Client: The target is an archaeal VapC family toxin from a type II toxin-antitoxin system.

Target sequence: MKNIYLDTNAFYFFFFEHSEYTRGIKKVFEKMQEGEYKGITNCLTLDELAYVILMRLIERKYRKHPMKVLRESRSVILEFVSDIQEIFDVVFSFDNLEIMGADENIVGLIPIVMDENLLLPRDCIHLRTMLDCDCDLILSTDADFDHIKDIKRLKPEEI

Starting minibinder: RKMSEKEWERVKELIESIVEIVARGLLRRGLSLEELKEIVRYHAKRILRLYDVDIDEDSEAYKIVIEMFIIALSEMGDYTPEELEN

Structure prediction before any mutation:
């Protein structure tokens, strides 16, 4: 079973179809369900996922920039609570997925990881989580990790 | 606003994948048959809502998703389709 780190956009494009990415992501998730991969991610990934999905759903319903909608009425978030819950229910139902925590120890390493790897703070948590799990493979549409030695990105569009 | 047939087919494929994931997760929980049937109806509606699809229990889409759950649970678990039907 090969460890694979799942970035926020892997989950996002699983739920919201994209002509270039979704097919490859589904193939990886099928391999994870079958036990070929051990999926690894962080609680931060779920926070990021909830945020981007909420913004997508607000924009879809109101046809406006989501932050404008929320500034006019914060109570709009209540319309989407059940949608976010269903997304989490699905994610928590995956076989062979381990969701790691982000505690003081990992967060405290952000400056060191930033300095050594030229990463923005949130990506530092993802990289540290990969390292703590002996994980050198990441499923992502984002090139932010491509300059990091010994990390390989599995690109959904190439699968 | 009406979903095209091609768009519905792609959404249906995503929904089927989600149903298989959720069904396997539900089987791990040790639910009674009554609990399982209720939670299946709950998820069917919420999955359809996620894709802006009509969640009326009389809708064709709802019936399709319920059938997906019945198939998945009967193939993965120790249930017959008849036990899972209302």
């Amino acid at each position: 079973m090969k460890n694979i780190y799942l970035d926020t956009n892997a989950f996002y494009f699983f739920f919201f179809e994209h002509s270039e990415y979704t097919r490859g992501i589904k193939k990886v998730f099928e391999k994870m369900q079958e036990g070929e991969y051990k999926g690894i991610t962080n609680c931060l990934t779920l926070d990021e996922l909830a945020y981007v999905i909420l913004m997508r759903l607000i924009e879809r319903k109101y046809r406006k920039h989501p932050m404008k909608v929320l500034r006019e009425s914060r109570s709009v978030i209540l319309e989407f609570v059940s949608d976010i819950q269903e997304i989490f229910d699905v994610v928590f139902s995956f076989d062979n997925l381990e969701i790691m925590g982000a505690d003081e120890n990992i967060v405290g390493l952000i400056p060191i990881v930033m300095d050594e790897n030229l990463l923005l703070p949130r990506d530092c948590i993802h990289l540290r989580t990969m390292l703590d799990c002996d994980c050198d493979l990441i499923l992502s549409t984002d090139a932010d990790f491509d300059h990091i030695k010994d990390i390989k990105r599995l690109k959904p569009e190439e699968i | 606003r009406k979903m095209s047939e091609k768009e519905w087919e792609r959404v249906k494929e995503l929904i089927e994948s989600i149903v298989e994931i959720v069904a396997r997760g539900l089987l791990r929980r040790g639910l009674s048959l009554e609990e399982l049937k209720e939670i299946v109806r709950y998820h069917a509606k919420r999955i359809l809502r996620l894709y802006d699809v009509d969640i009326d229990e009389d809708s064709e889409a709802y019936k399709i998703v319920i059938e997906m759950f019945i198939i998945a649970l009967s193939e993965m678990g120790d249930y017959t389709p008849e036990e899972l039907e209302n």

Consultant: All structures and outcomes discussed here are computed, and none has been measured.

Client: What do S17W and I47H do to the binder?

Consultant: They are predicted to weaken binding sharply. Originally, Ser17 in the binder's first helix rests against target Phe14, and Ile47 in the second against target Glu86. The variant has no reliable placement on the target. The larger rings may crowd these sites, but either could be responsible.

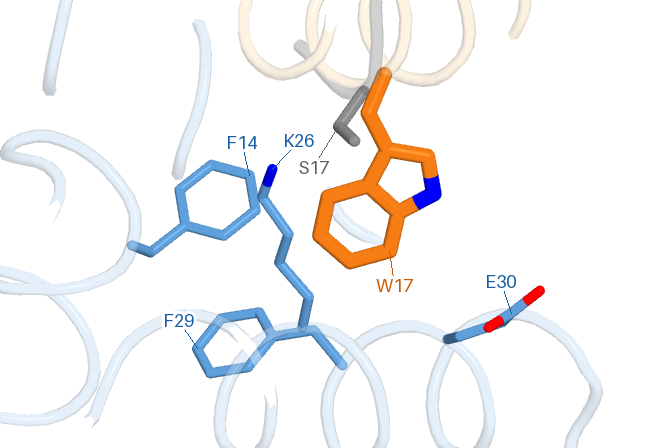
S17W near target Phe14, Lys26, Phe29 and Glu30, with the old side chain gray, the new one orange and target residues blue. In every panel, a dashed line is a polar contact in that particular model; the discussion ignores those that don't recur across predictions.

Client: How about R24I with D52E?

Consultant: Predicted affinity is essentially unchanged, so the starting design remains the baseline. In the first helix, Ile24 gives up arginine's salt bridge to target Asp95 and only grazes the surface. The longer Glu52, in a loop, forms a salt bridge with target Arg60, which aspartate hardly reached. The loss and gain may cancel.

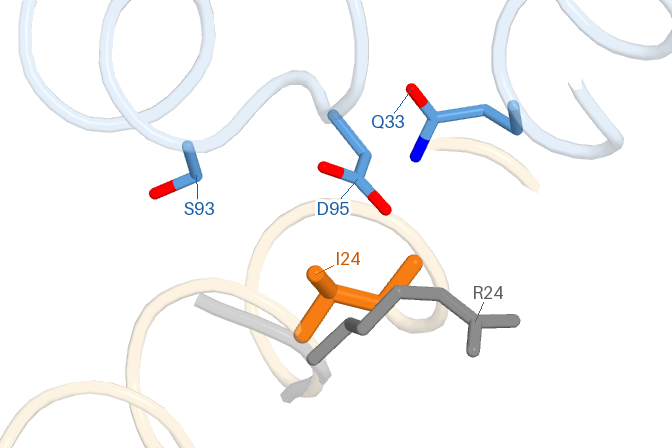
R24I beside target Gln33, Ser93 and Asp95.

Client: And R28F with R46Q?

Consultant: The modelled interaction gets much weaker, with no dependable bound arrangement. In the baseline, first-helix Arg28 pairs with target Asp95 and hydrogen-bonds to the target's Ser93 backbone, while second-helix Arg46 pairs with target Glu86 and Asp89. Neither neutral replacement can form salt bridges, though their separate costs are unknown.

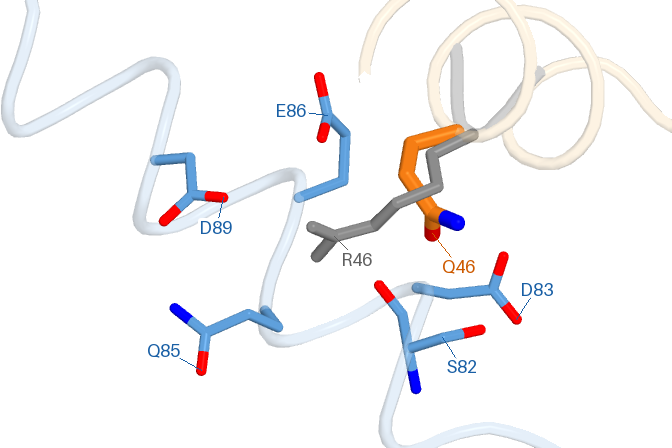
R46Q overlaid on the baseline pose, near target Ser82, Gln85, Glu86 and Asp89.

Client: What happens with S17N and R28Y?

Consultant: Predicted affinity decreases steeply, and the binder's placement becomes uncertain. Asparagine enlarges the small side chain beside target Phe14, and tyrosine removes the positive charge facing target Asp95. Either could disturb how the first helix sits.

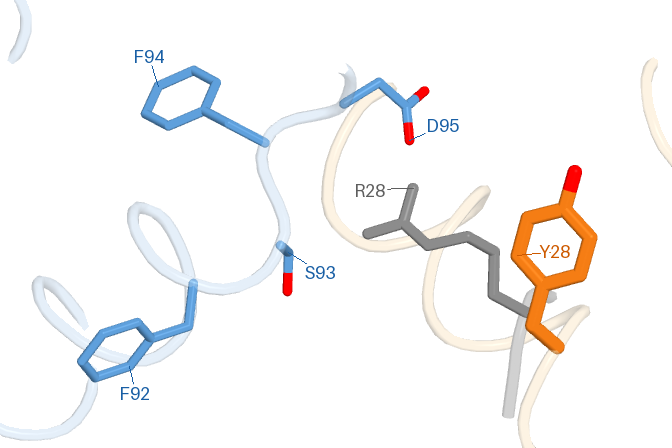
R28Y near target Phe92, Ser93, Phe94 and Asp95.

Client: What about L50M and Y51A, in the second helix?

Consultant: This pair is predicted to diminish binding greatly, leaving no trustworthy pose. Baseline Leu50 lies against target Ile87, while Tyr51 touches target Phe15 and hydrogen-bonds to its backbone. Alanine offers neither ring nor hydroxyl, and flexible methionine may fit less snugly than leucine.

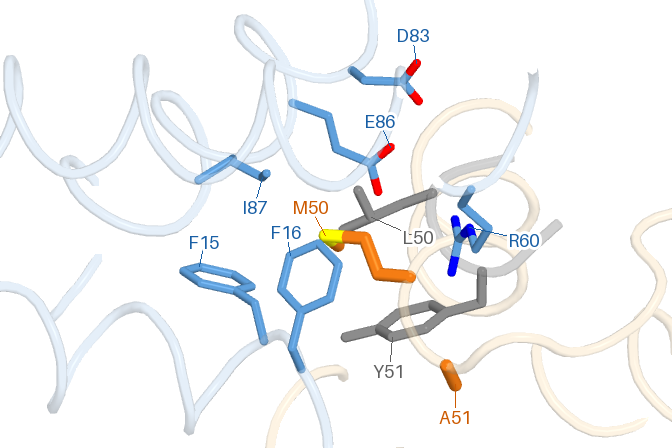
L50M and Y51A near target Phe15, Phe16, Arg60 and Ile87.

Client: How does I18V with L50Y fare?

Consultant: The modelled interaction gets far weaker, and no pose is convincing. First-helix Ile18 normally fills a hydrophobic patch formed by target Phe14, Phe15 and Val90. Valine may underfill it, while tyrosine may be the wrong shape for the space beside target Ile87.

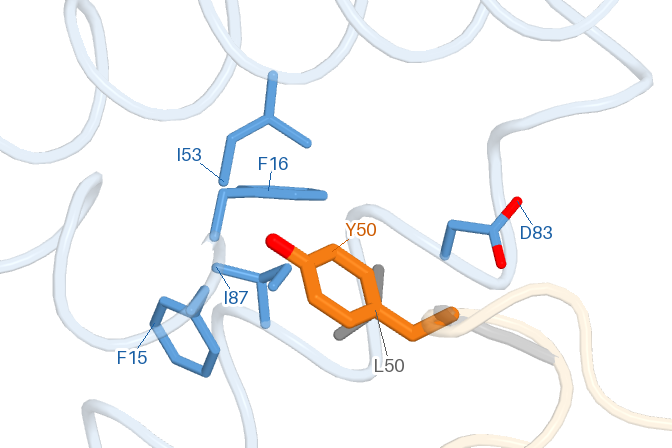
L50Y overlaid on the baseline pose, near target Phe15, Phe16 and Ile87.

Client: And I18W with H43K?

Consultant: These are predicted to weaken binding severely, and the model cannot place the binder with confidence. Tryptophan may be too bulky for the patch Ile18 occupies. Lysine also removes the ring of second-helix His43, which rests on target Glu86 and Asp89 and hydrogen-bonds to the former.

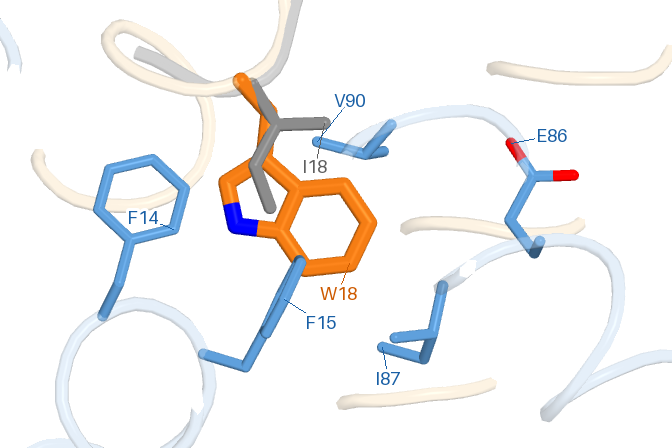
I18W near target Phe14, Phe15, Ile87 and Val90.

Client: What comes of L14M and I71R?

Consultant: They are predicted to boost binding, and this variant becomes the baseline. In the first helix, Leu14 touched only target Glu17, whereas the longer Met14 also reaches Phe15, Phe16 and Thr22. The backbone of binder Glu13 gains a hydrogen bond to target Lys26. Position 71, in the third helix, has no lasting target contact either way, so methionine's wider packing is the likelier cause, though it is not isolated.

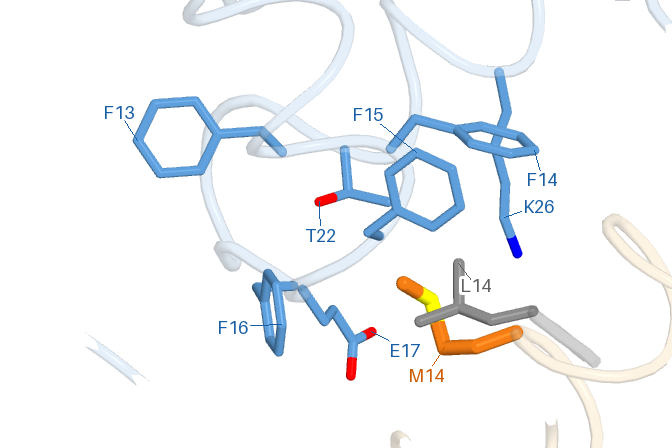
L14M among target Phe15, Phe16, Glu17 and Thr22.

Client: How about R1S with I21V?

Consultant: Predicted affinity increases, and both replacements join the baseline. In the first helix, Ile21 touched target Phe14, Ser93 and Phe94; Val21 keeps the last two and trades Phe14 for Val90. The smaller side chain may let the helix settle closer. Residue 1, in the terminal loop, makes no steady target contact before or after, but a contribution cannot be excluded.

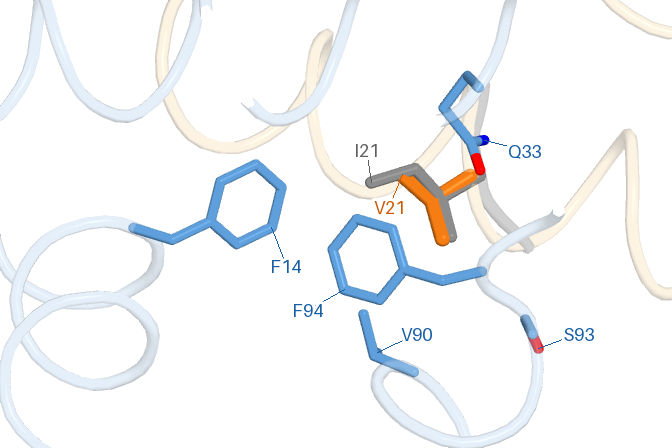
I21V near target Phe14, Val90, Ser93 and Phe94.

Client: What do I47D and R49N do in the second helix?

Consultant: The modelled interaction gets weaker. Asp47 puts a negative charge next to target Glu86, where isoleucine had packed. Asn49 hydrogen-bonds to target Asp83, but arginine's salt bridge there is gone, as are its hydrogen bonds to Ser82 and the Glu79 backbone. Both changes seem poorly suited to this acidic surface.

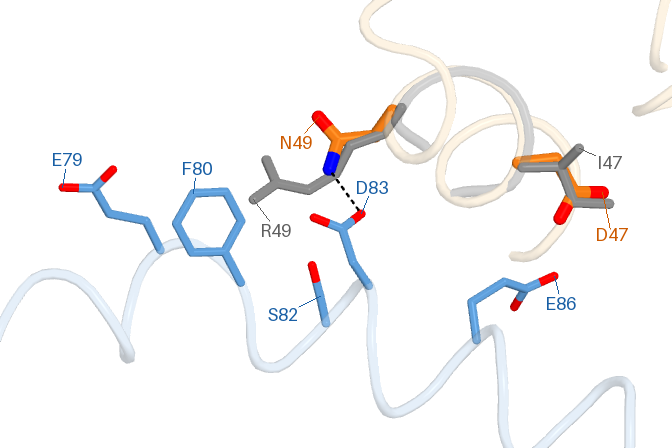
I47D and R49N near target Glu79, Ser82, Asp83 and Glu86.

Client: And V22M with D52S?

Consultant: Predicted binding holds about level, and the baseline stays. First-helix Met22 keeps valine's contact with target Val90 and adds Asp89. Ser52 hydrogen-bonds to target Arg60, which aspartate rested against. Binder Ile18 loses touch with target Phe14, however, perhaps offsetting any gain.

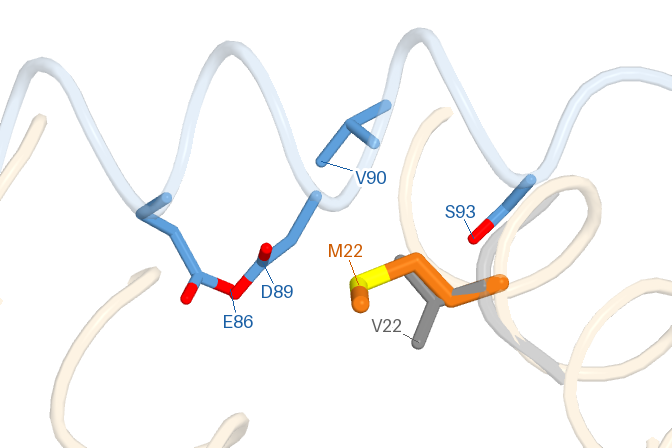
V22M near target Glu86, Asp89, Val90 and Ser93.

Client: What about I18F with R28Q?

Consultant: Predicted affinity decreases drastically, and no credible pose emerges. Phenylalanine may not fit isoleucine's space among target Phe14, Phe15 and Val90, and glutamine cannot replace the salt bridge to target Asp95. The earlier variants at both positions point the same way, though each carried a second replacement.

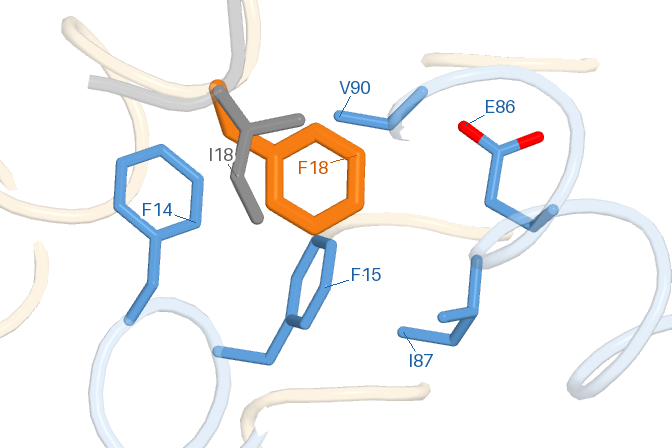
I18F near target Phe14, Phe15, Ile87 and Val90.

Client: How do I39Q and R46G fare?

Consultant: They are predicted to strengthen binding, and both enter the baseline. Each sits in the second helix, where position 39 has no steady target contact before or after. Arg46, by this stage without its salt bridges, touched target Ser82 and Glu86 and hydrogen-bonded to Ser82; Gly46 merely brushes Glu86. The contacts do not explain the gain. Since Arg46 proves dispensable here, R28F looks the likelier cause of the earlier loss with R46Q.

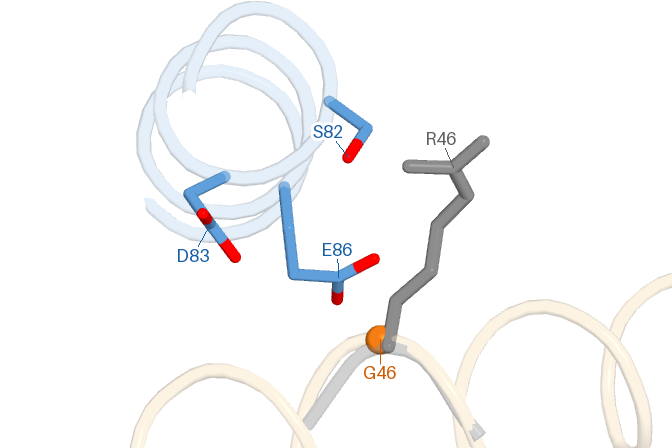
R46G near target Ser82, Asp83 and Glu86.

Client: What happens with R10K and R24E, in the first helix?

Consultant: The pair is predicted to diminish binding. Lys10 does not maintain arginine's salt bridge to target Glu17. Glu24 gains a hydrogen bond to target Gln33, but turns attraction to Asp95 into a meeting of like charges. Neutral isoleucine was tolerated here alongside D52E, so repulsion may matter more than the missing bridge.

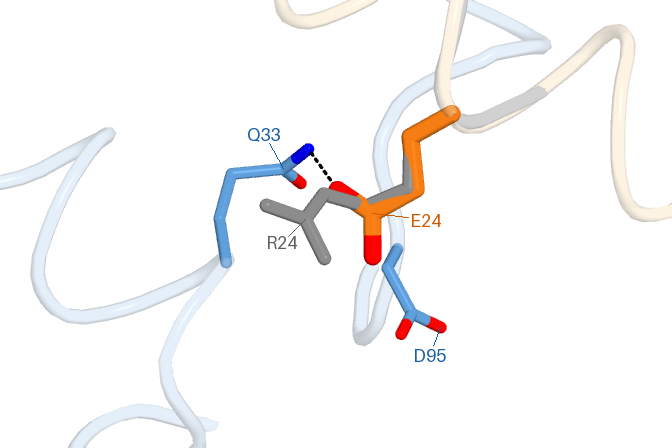
R24E beside target Gln33 and Asp95.

Client: And S17Q with D52Y?

Consultant: Predicted affinity decreases. Like serine in the baseline, Gln17 touches target Phe14 and Lys26, but its hydrogen bond goes to the Lys26 backbone. Tyr52 leans on target Arg60, which aspartate only skimmed. The contacts offer no clear cause, although every variant enlarging residue 17 has lost ground.

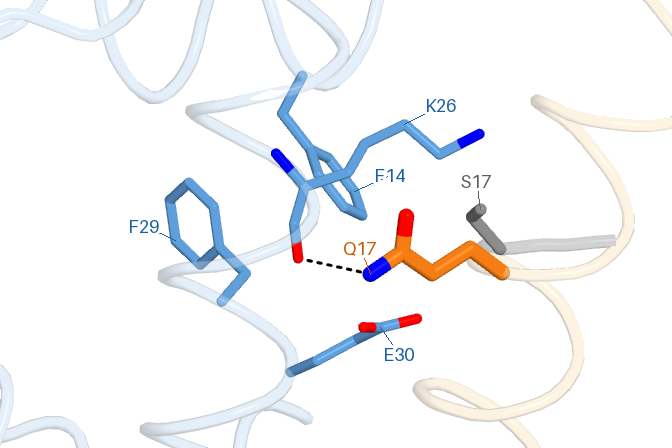
S17Q near target Phe14, Lys26, Phe29 and Glu30.

Client: What about H43K with L50M?

Consultant: The modelled interaction gets much weaker. Lys43 swaps histidine's packing and hydrogen bond for salt bridges to target Glu86 and Asp89. Met50 keeps leucine's contact with target Ile87 and backbone hydrogen bond to Arg60, but shifts from Phe16 to Phe15. Binder Val22 loses target Val90, while Val21 picks it up. Shape may count for more than added charge here, though neither replacement appears alone.

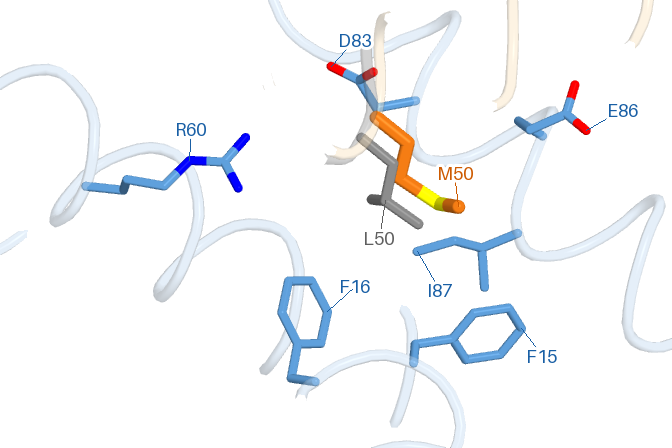
L50M near target Phe15, Phe16, Arg60 and Ile87.

Client: Which design is best overall?

Consultant: The baseline carrying R1S, L14M, I21V, I39Q, R46G and I71R. It is predicted to bind far more strongly than the starting design, with a confidently modelled interface.

Final sequence: SKMSEKEWERVKEMIESIVEVVARGLLRRGLSLEELKEQVRYHAKGILRLYDVDIDEDSEAYKIVIEMFIRALSEMGDYTPEELEN

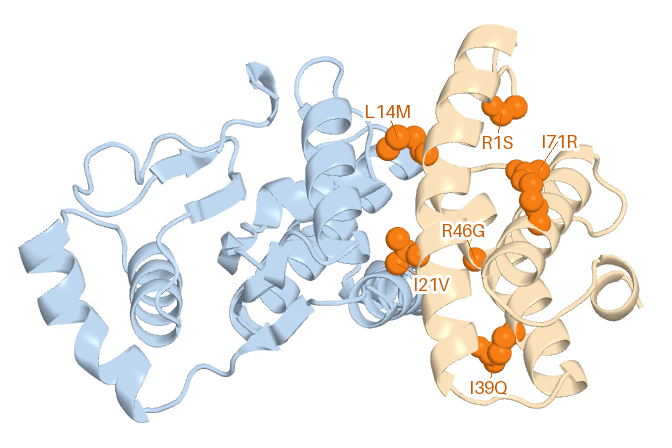
The final complex, with the target pale blue, the binder pale orange and side chains that differ from the start as orange spheres.

Client: What does this target want from a binder?

Consultant: The predictions favor closely fitted hydrophobic side chains in the middle: binder Met14 across target Phe15 and Phe16, Ile18 against Phe14, Phe15 and Val90, Val21 by Phe94, Leu50 against Ile87, and Tyr51 on Phe15. Around these, they favor binder Arg10, Arg28 and Arg49 facing target Glu17, Asp95 and Asp83, with His43 and Ile47 resting on Glu86.

Binder position 17 seems best kept small, 46 can do without a side chain, and 22 and 52 allow some variety. The predictions discourage resizing Ile18, replacing Leu50 or His43, removing the charge at 28, and putting acidic residues at 24 or 47. Because the replacements come in pairs, each single-position preference remains an inference.